Mutating a minibinder against a Lactiplantibacillus PTS EIIA protein

The target is a PTS EIIA type-1 domain-containing protein from Lactiplantibacillus: MTQTMTKLTIVAPIAGLVQPTTSGVAGFTISPAEGNAVAPVTGTVTEVDAEALRIVIMTREGVQVTVALSQSQLQLGCQPCEALVRVGNYVKAGQVLVAIDLMTLQQLKKPIQVLTTIASMPDNLEMIKTNQDVKVDTPIARLY

The starting design is a minibinder of 79 residues: MKFKKFDKKYEKKLKKLIKQGIETIKNHRKQGEDEEYIIRVLYAIIYNFVLKYSKGTENAEEIAREILKEVLEEYKKEN

Folding the sequences together gives this model.
């Protein structure tokens, strides 16, 4: 029996509908349905941009994974989200990163997605789940 | 401080970054993280700082490596 070794599992940072990225960038999007956003991987926070709600996590494998809103809070005209972590923080997958006022987000005319993207990606990304509703912390993708 | 290419108004931020770097090393070693990972995260944090506060710099990677060296040297003085 042949096994592929998993180097990194990337989990849903928020509950909702998982879809492919529209740009073809490695990663996935979630249309949020519930809860706050959590870390999709274990690692160290290397960047926090409060306006874009862009949080970058560097894993032990050297992979940079970004969680961000599909539109900045400036473009939204309100502040529905608050980053709860700082650069240098060590976070575990499933740990809350962003407090989200989901009621405010759901009332916007243009739907907002939570983007999870992988920068400087090896070619070995496998999507475990797509085009379905998931709970937070559900495995969505893996690097092998 | 050896980094004359930074705007003087950011000098205090650089000192805070160095202290933050030392704390990052201490905390990650308490968690048992290996040296390669510690260096990698420090470099990423420092490089992002350089890009943000050292506008127009053509040598961002070199400056980041110099700051990383300073963080490691200051850490060794304390430990």
């Amino acid at each position: 029996m042949t096994q592929t070794m998993t180097k990194l599992t990337i989990v849903a940072p928020i509950a909702g509908l998982v879809q492919p990225t529209t740009s073809g960038v490695a990663g996935f999007t979630i249309s949020p349905a519930e809860g706050n956003a959590v870390a999709p991987v274990t690692g160290t926070v290397t960047e926090v941009d409060a306006e874009a709600l862009r949080i970058v996590i560097m894993t032990r494998e050297g992979v940079q994974v970004t969680v961000a809103l599909s539109q900045s809070q400036l473009q939204l005209g309100c502040q529905p989200c608050e980053a709860l972590v700082r650069v240098g923080n060590y976070v575990k997958a499933g740990q809350v990163l962003v407090a989200i006022d989901l009621m405010t987000l759901q009332q916007l005319k243009k739907p907002i997605q939570v983007l999870t993207t992988i920068a400087s990606m090896p070619d070995n990304l496998e999507m475990i789940k797509t085009n379905q509703d998931v709970k937070v912390d559900t495995p969505i993708a893996r690097l092998y | 401080m050896k980094f004359k290419k930074f705007d003087k108004k950011y000098e205090k931020k650089l000192k805070k970054l160095i202290k933050q770097g030392i704390e990052t090393i201490k905390n990650h070693r308490k968690q048992g993280e290996d040296e390669e990972y510690i260096i990698r995260v420090l470099y990423a944090i420092i490089y992002n700082f350089v890009l943000k506060y050292s506008k127009g710099t053509e040598n961002a990677e070199e400056i980041a490596r110099e700051i990383l060296k300073e963080v490691l040297e200051e850490y060794k003085k304390e430990n």

The site is a patch of target strands carrying Thr44, Thr46, Met58, Thr59, Gly88 and Tyr90, with Arg60 and Val87 in adjoining loops. The binder's second helix lies against it through Tyr37, Arg40, Val41, Ala44, Ile45 and Asn48. Its first helix contributes Gln20, His28 and Gln31, and the connecting loop adds Glu33.

All structures and outcomes here come from comparing computed models of the interface, and none is measured. Each design is judged against the reference, meaning the best design so far.

With isoleucine in place of Val41, the binder is predicted to underperform the reference. The valine rests against the target's Thr44 and Met58, whereas the mutant cannot be placed reliably on the target. Isoleucine is only a methylene larger, which suggests there is little room to spare.

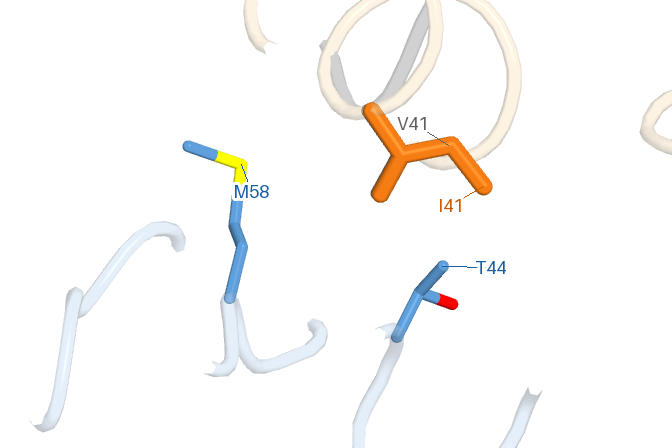
Isoleucine in place of Val41 beside target Thr44 and Met58, with the old side chain gray, the new one orange and target residues blue. These views use one predicted model apiece and draw its polar contacts as dashes; only those that persist from model to model count as bonds in the text.

The next design puts valine in place of Gln31, and modelled binding holds steady. Both side chains lean on the target's Tyr90 from the first helix, so the glutamine's amide seems dispensable. The binder's Tyr37 loses its packing on target Met58 at no evident net cost, and the reference stays as it is.

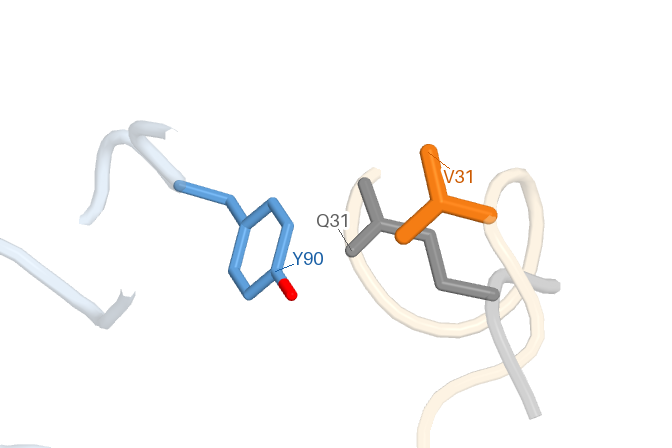
Valine in place of Gln31, next to target Tyr90.

A variant with tryptophan in place of Tyr37 and serine in place of Arg40 is predicted to be a far weaker binder. In the reference, the tyrosine hydrogen-bonds to target Thr44 and to the backbone of Thr44 and Met58, while lying against Met58, Thr59 and Arg60. The arginine touches target Met58 and Gly62 and bonds to the backbone of Arg60. The mutant has no dependable pose, and the damage cannot be divided between its mutations.

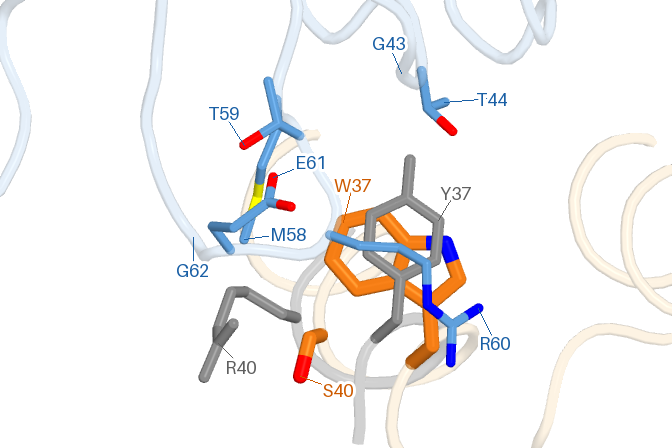
Tryptophan in place of Tyr37 and serine in place of Arg40, with target Gly43, Thr44 and Met58 through Gly62.

As long as it carries histidine in place of Val41, the binder is expected to fall far short of the reference. No convincing binding mode emerges. The imidazole is larger and more polar than valine, and probably cannot be accommodated against the target's Thr44 and Met58.

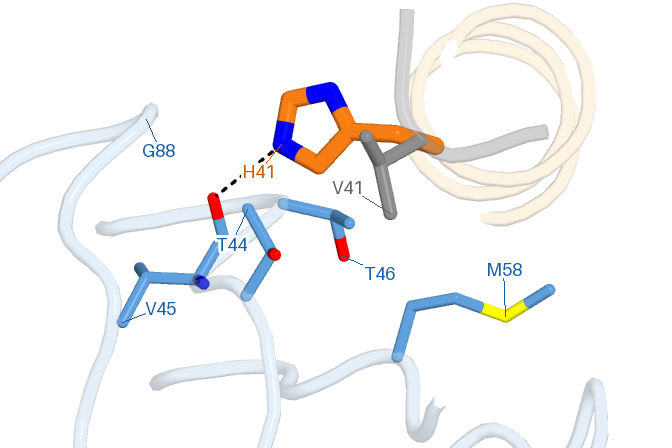
Histidine in place of Val41, among target Thr44, Val45, Thr46, Met58 and Gly88.

Alanine goes in place of Val41, and predicted binding rises sharply. The methyl group keeps the contact with target Thr44 and gives up Met58, while the binder's Arg40 comes away from target Gly62. A gain despite lost contacts suggests that valine was already crowding the interface, which would also account for isoleucine and histidine. This design becomes the reference.

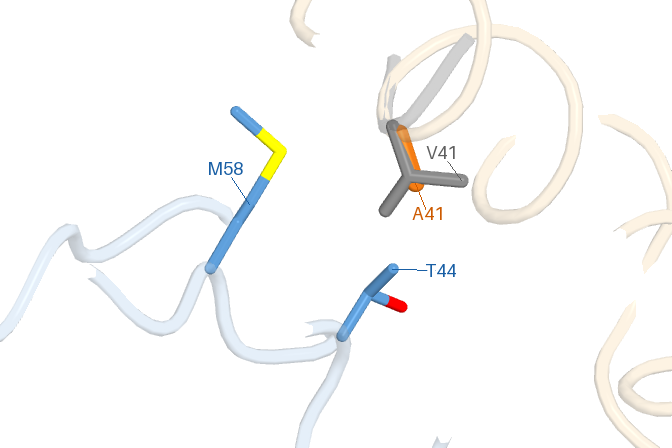
Alanine in place of Val41, beside target Thr44 and Met58.

The design with serine in place of both His28 and Ile45 is a much weaker binder in the model. The histidine hydrogen-bonds to target Thr44 and sits against Thr44 and Tyr90, but serine only grazes Thr44. At position 45, serine still meets target Thr46 and no longer reaches Val87. Both mutations strip away contact surface, and either could be responsible.

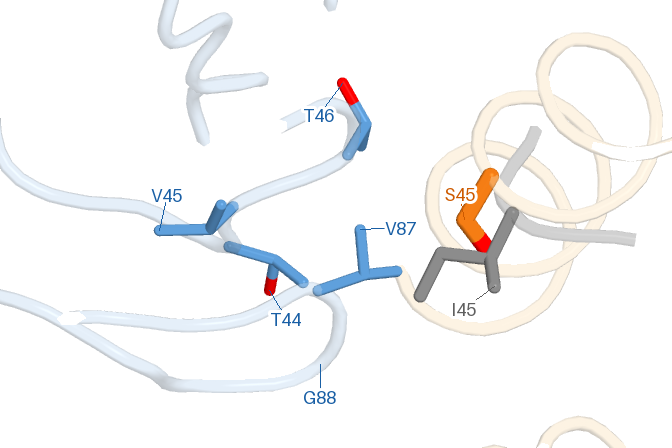
Serine in place of Ile45, with target Thr44, Val45, Thr46, Val87 and Gly88.

With histidine in place of Tyr37, the binder is predicted to trail the reference badly. Histidine keeps a hydrogen bond to target Thr44 and still touches Thr59 and Arg60, but it loses the packing on Met58 and the bonds to the backbone of Thr44 and Met58. The shorter side chain presumably cannot reach where the tyrosine hydroxyl does. Renewed contact between the binder's Arg40 and target Gly62 does not compensate.

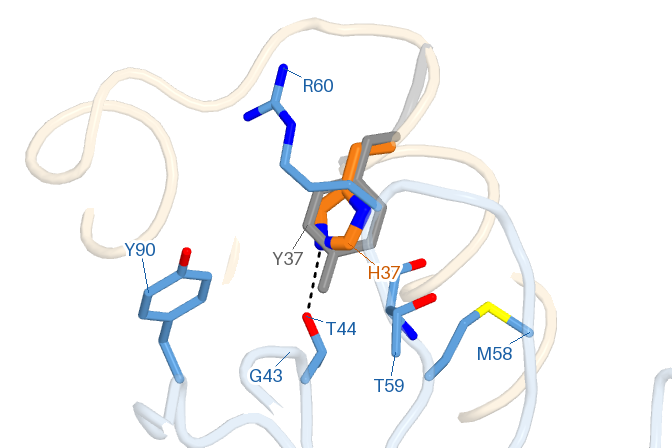
Histidine in place of Tyr37, with target Gly43, Thr44, Met58, Thr59, Arg60 and Tyr90.

In the loop, isoleucine goes in place of Glu33, and computed binding improves. The glutamate's salt bridge to target Arg60 and hydrogen bond to Tyr90 disappear, while packing on Tyr90 remains. The binder's Tyr37 also settles against target Thr44 and Tyr90. Polar pairs near solvent often earn little because water competes for them, so a nonpolar neighbor may suit the Tyr90 ring better. Ile33 joins Ala41 in the reference.

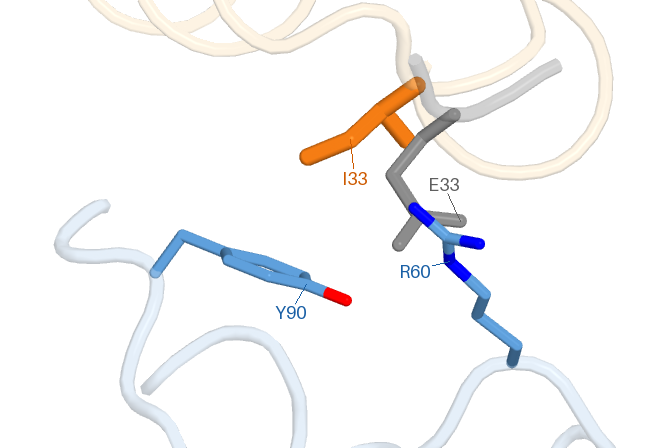
Isoleucine in place of Glu33, near target Arg60 and Tyr90.

A variant with arginine in place of His28 and serine in place of Arg40 is a far poorer binder by prediction. The mutations remove the histidine that bonds to target Thr44 and rests on Tyr90, along with the arginine that bonds to the backbone of target Arg60. The resulting complex is too uncertain to show what the replacements do, or which matters more.

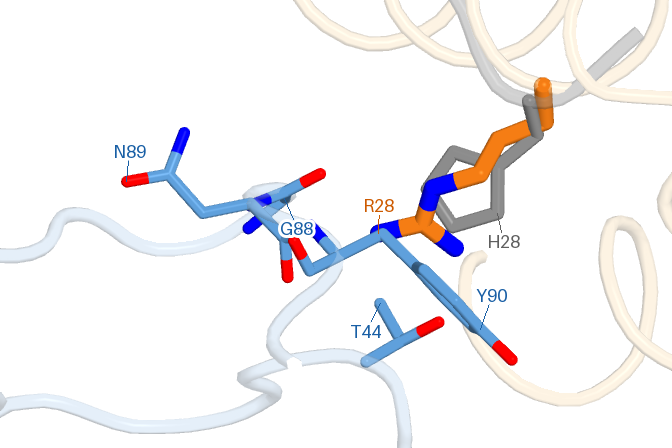
Arginine in place of His28, with the variant laid onto the earlier design's pose near target Thr44, Gly88, Asn89 and Tyr90.

With leucine in place of Lys2, the binder is expected to track the reference closely. This position lies in a loop at the binder's amino terminus, and neither side chain makes lasting contact with the target, which fits the indifference to losing a charge. The mutation is not kept.

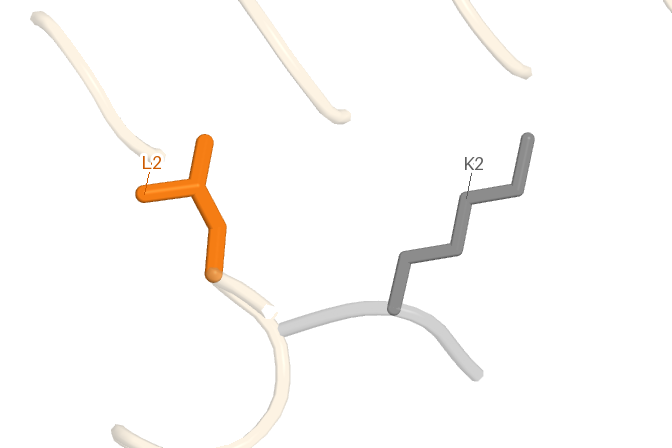
Leucine in place of Lys2, with the old binder laid onto the new pose and no target residue near enough to draw.

The next design has glutamine in place of Tyr37 and asparagine in place of Ala41, and modelled binding drops steeply. Of the tyrosine's whole network, glutamine retains only packing on target Arg60. The asparagine adds a hydrogen bond to target Thr44 and contact with Met58. Meanwhile the binder's Ala44 moves from target Thr46 to Met58, and its His28 leaves target Tyr90, hinting that the binder sits differently. Lost reach at 37 and added bulk at 41 could both contribute.

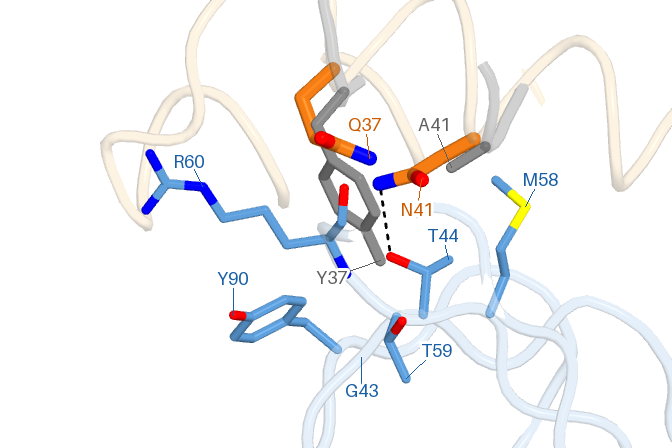
Glutamine in place of Tyr37 and asparagine in place of Ala41, with target Thr44, Met58, Thr59, Arg60 and Tyr90.

The design with arginine in place of Asp7 and isoleucine in place of Thr24 is predicted to be a stronger binder. Both positions are on the first helix. Residue 7 has no persistent target contact before or after, while isoleucine packs against target Gly88, which threonine only skims. Glycine leaves backbone exposed for a larger nonpolar group to cover, a plausible source of the gain, although neither mutation is tested alone. Both are carried forward.

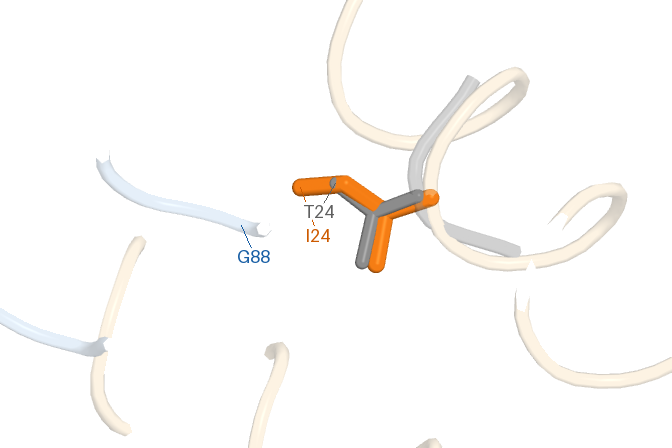
Isoleucine in place of Thr24, next to target Gly88.

With threonine in place of Ile33 and phenylalanine in place of Tyr37, the binder is expected to perform far below the reference. Threonine keeps target Tyr90 but loses Arg60, which Ile33 now also touches. Phenylalanine preserves the ring's packing and adds target Gly43, yet without a hydroxyl it makes none of tyrosine's hydrogen bonds. The binder's His28 gains packing on target Thr44 to no avail. The missing hydroxyl is a likely cause, though the loop mutation may share the blame.

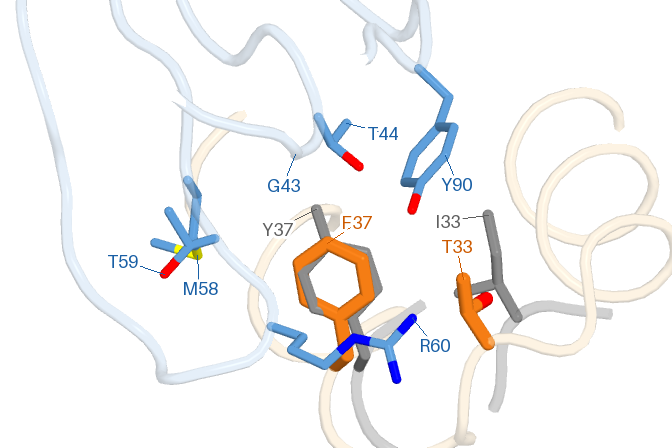
Phenylalanine in place of Tyr37 and threonine in place of Ile33, with target Gly43, Thr44, Met58, Thr59, Arg60 and Tyr90.

Aspartate goes in place of Ile33 and serine in place of Ile45, and predicted binding falls heavily. In the reference, Ile33 covers target Arg60 and Tyr90, and Ile45 covers target Thr46 and Val87. The mutant finds no well-defined position on the target, perhaps because small polar groups replace hydrophobic contacts in separate parts of the site at once.

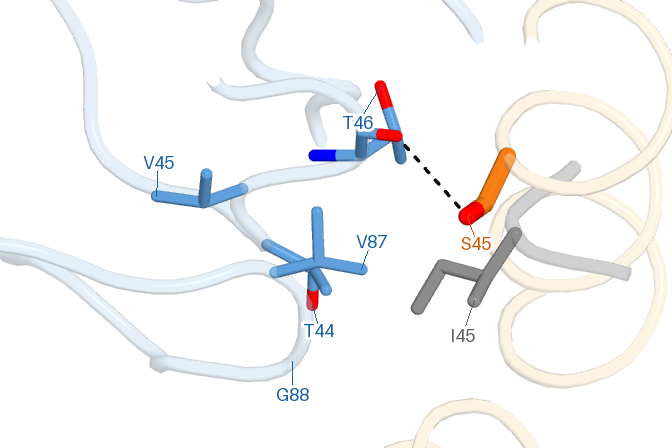
Serine in place of Ile45, shown with target Thr44, Val45, Thr46, Val87 and Gly88.

The variant with glutamate in place of Ala41 is a far weaker binder in the model. Alanine fits against target Thr44, but the mutant's placement is too doubtful for its contacts to be read. Glutamate probably brings the crowding suspected for other large residues here, plus the cost of burying a charge.

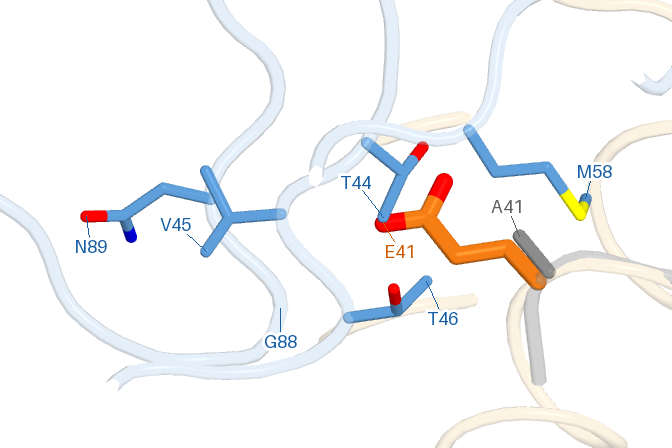
Glutamate in place of Ala41, with the variant laid onto the earlier design's pose near target Thr44, Val45, Thr46, Met58 and Gly88.

With methionine in place of Gln31, the binder is predicted to stay about level with the reference. The glutamine now only brushes target Tyr90, and methionine makes fuller contact without a clear benefit. As with valine earlier, the position seems tolerant, and Gln31 stays.

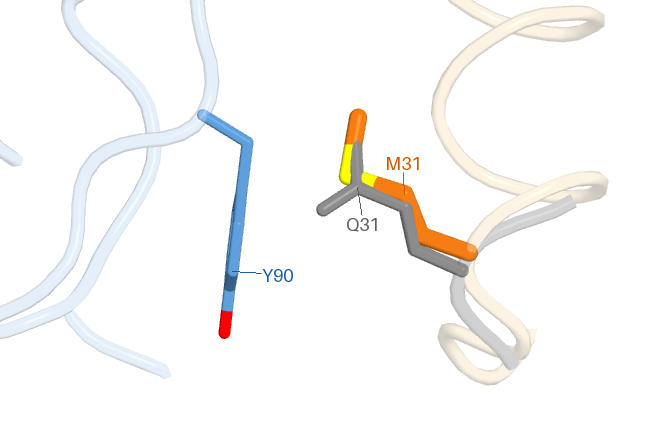
Methionine in place of Gln31, beside target Tyr90.

The next design puts aspartate in place of Ile33 and glycine in place of Asn48, and computed binding drops a long way. Aspartate forms a salt bridge with target Arg60 but gives up isoleucine's packing on Arg60 and Tyr90. Glycine loses the asparagine's hydrogen bond to the backbone of target Thr46 and may also loosen the helix. Whichever loss dominates, the salt bridge does not make up for them.

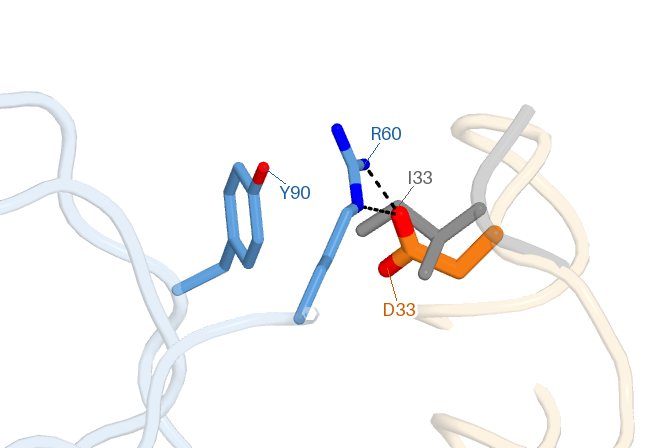
Aspartate in place of Ile33, near target Arg60 and Tyr90.

A design with glutamine in place of Arg40 and leucine in place of Ala41 is predicted to be a much weaker binder. Arg40 by now only skirts target Met58, and glutamine is similarly peripheral. Leucine still meets target Thr44, but the binder's Tyr37 loses target Tyr90 and its Ala44 loses target Thr46. That looks like a bulky residue propping the helix away, though the glutamine's part is not isolated.

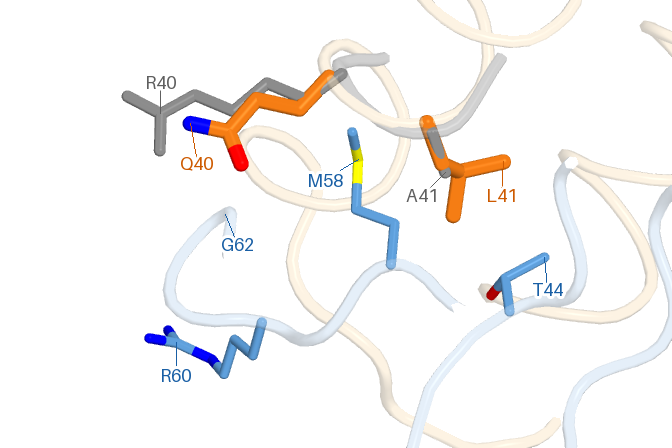
Leucine in place of Ala41 and glutamine in place of Arg40, with target Thr44, Met58, Arg60 and Gly62.

With tyrosine in place of Ile24 and phenylalanine in place of His28, the binder is expected to lag far behind the reference. The tyrosine lies on target Thr44 and abandons Gly88. Phenylalanine contacts target Thr44 and Tyr90 but cannot supply histidine's hydrogen bond to Thr44. These losses, or crowding between large rings a helical turn apart, could explain the result.

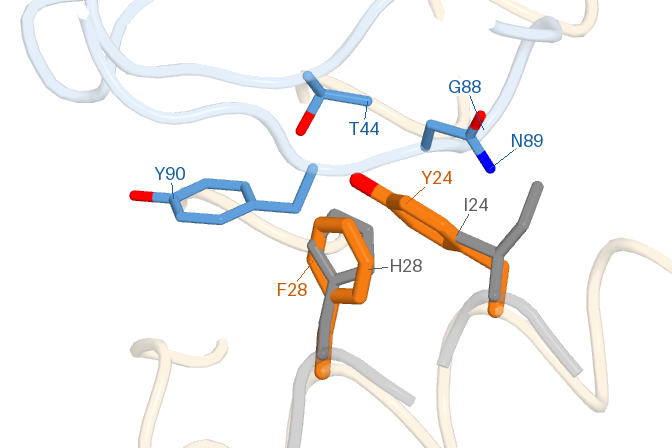
Phenylalanine in place of His28 and tyrosine in place of Ile24, with target Thr44, Gly88, Asn89 and Tyr90.

The best design overall carries arginine in place of Asp7, isoleucine in place of both Thr24 and Glu33, and alanine in place of Val41. It is predicted to bind far better than the starting design, and its interface is modelled with confidence.

Its sequence is: MKFKKFRKKYEKKLKKLIKQGIEIIKNHRKQGIDEEYIIRALYAIIYNFVLKYSKGTENAEEIAREILKEVLEEYKKEN

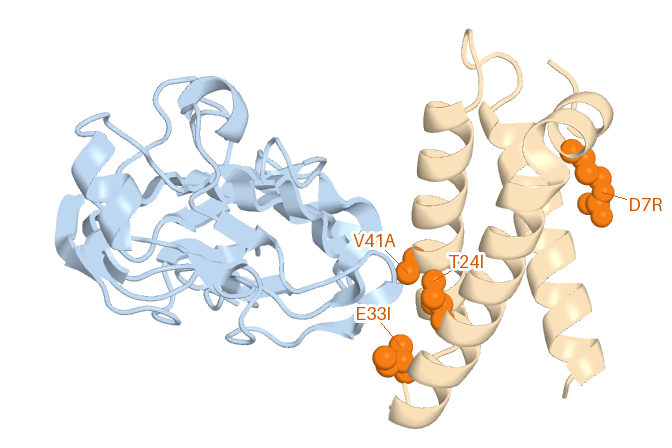
The whole final complex, with the target pale blue, the binder pale orange and the side chains that differ from the start as orange spheres.

Against this target, the predictions favor a helix that can lie close to the strands, with tyrosine at binder position 37 and a very small residue at 41. The tyrosine combines a ring that packs on target Met58, Thr59, Arg60 and Tyr90 with a hydroxyl that bonds to Thr44 and the nearby backbone, and every design lacking it fares far worse. At 41, facing target Thr44, alanine is the best of the residues tried, and larger ones are disfavored whether nonpolar, polar or charged.

Around that center, the models favor isoleucine at binder position 33, against target Arg60 and Tyr90, over an acidic partner for Arg60. They also support isoleucine at 24 over target Gly88, histidine at 28 bonding to target Thr44, isoleucine at 45 on target Thr46 and Val87, and asparagine at 48 reaching the Thr46 backbone, although that evidence comes only from paired mutations. The binder's Ala44 also rests on target Thr46 but is untested, while positions 2 and 31 accept the changes tried. What the predictions chiefly warn against is adding bulk at 41, giving up the tyrosine at 37, and trading the flanking hydrophobic contacts for small polar side chains.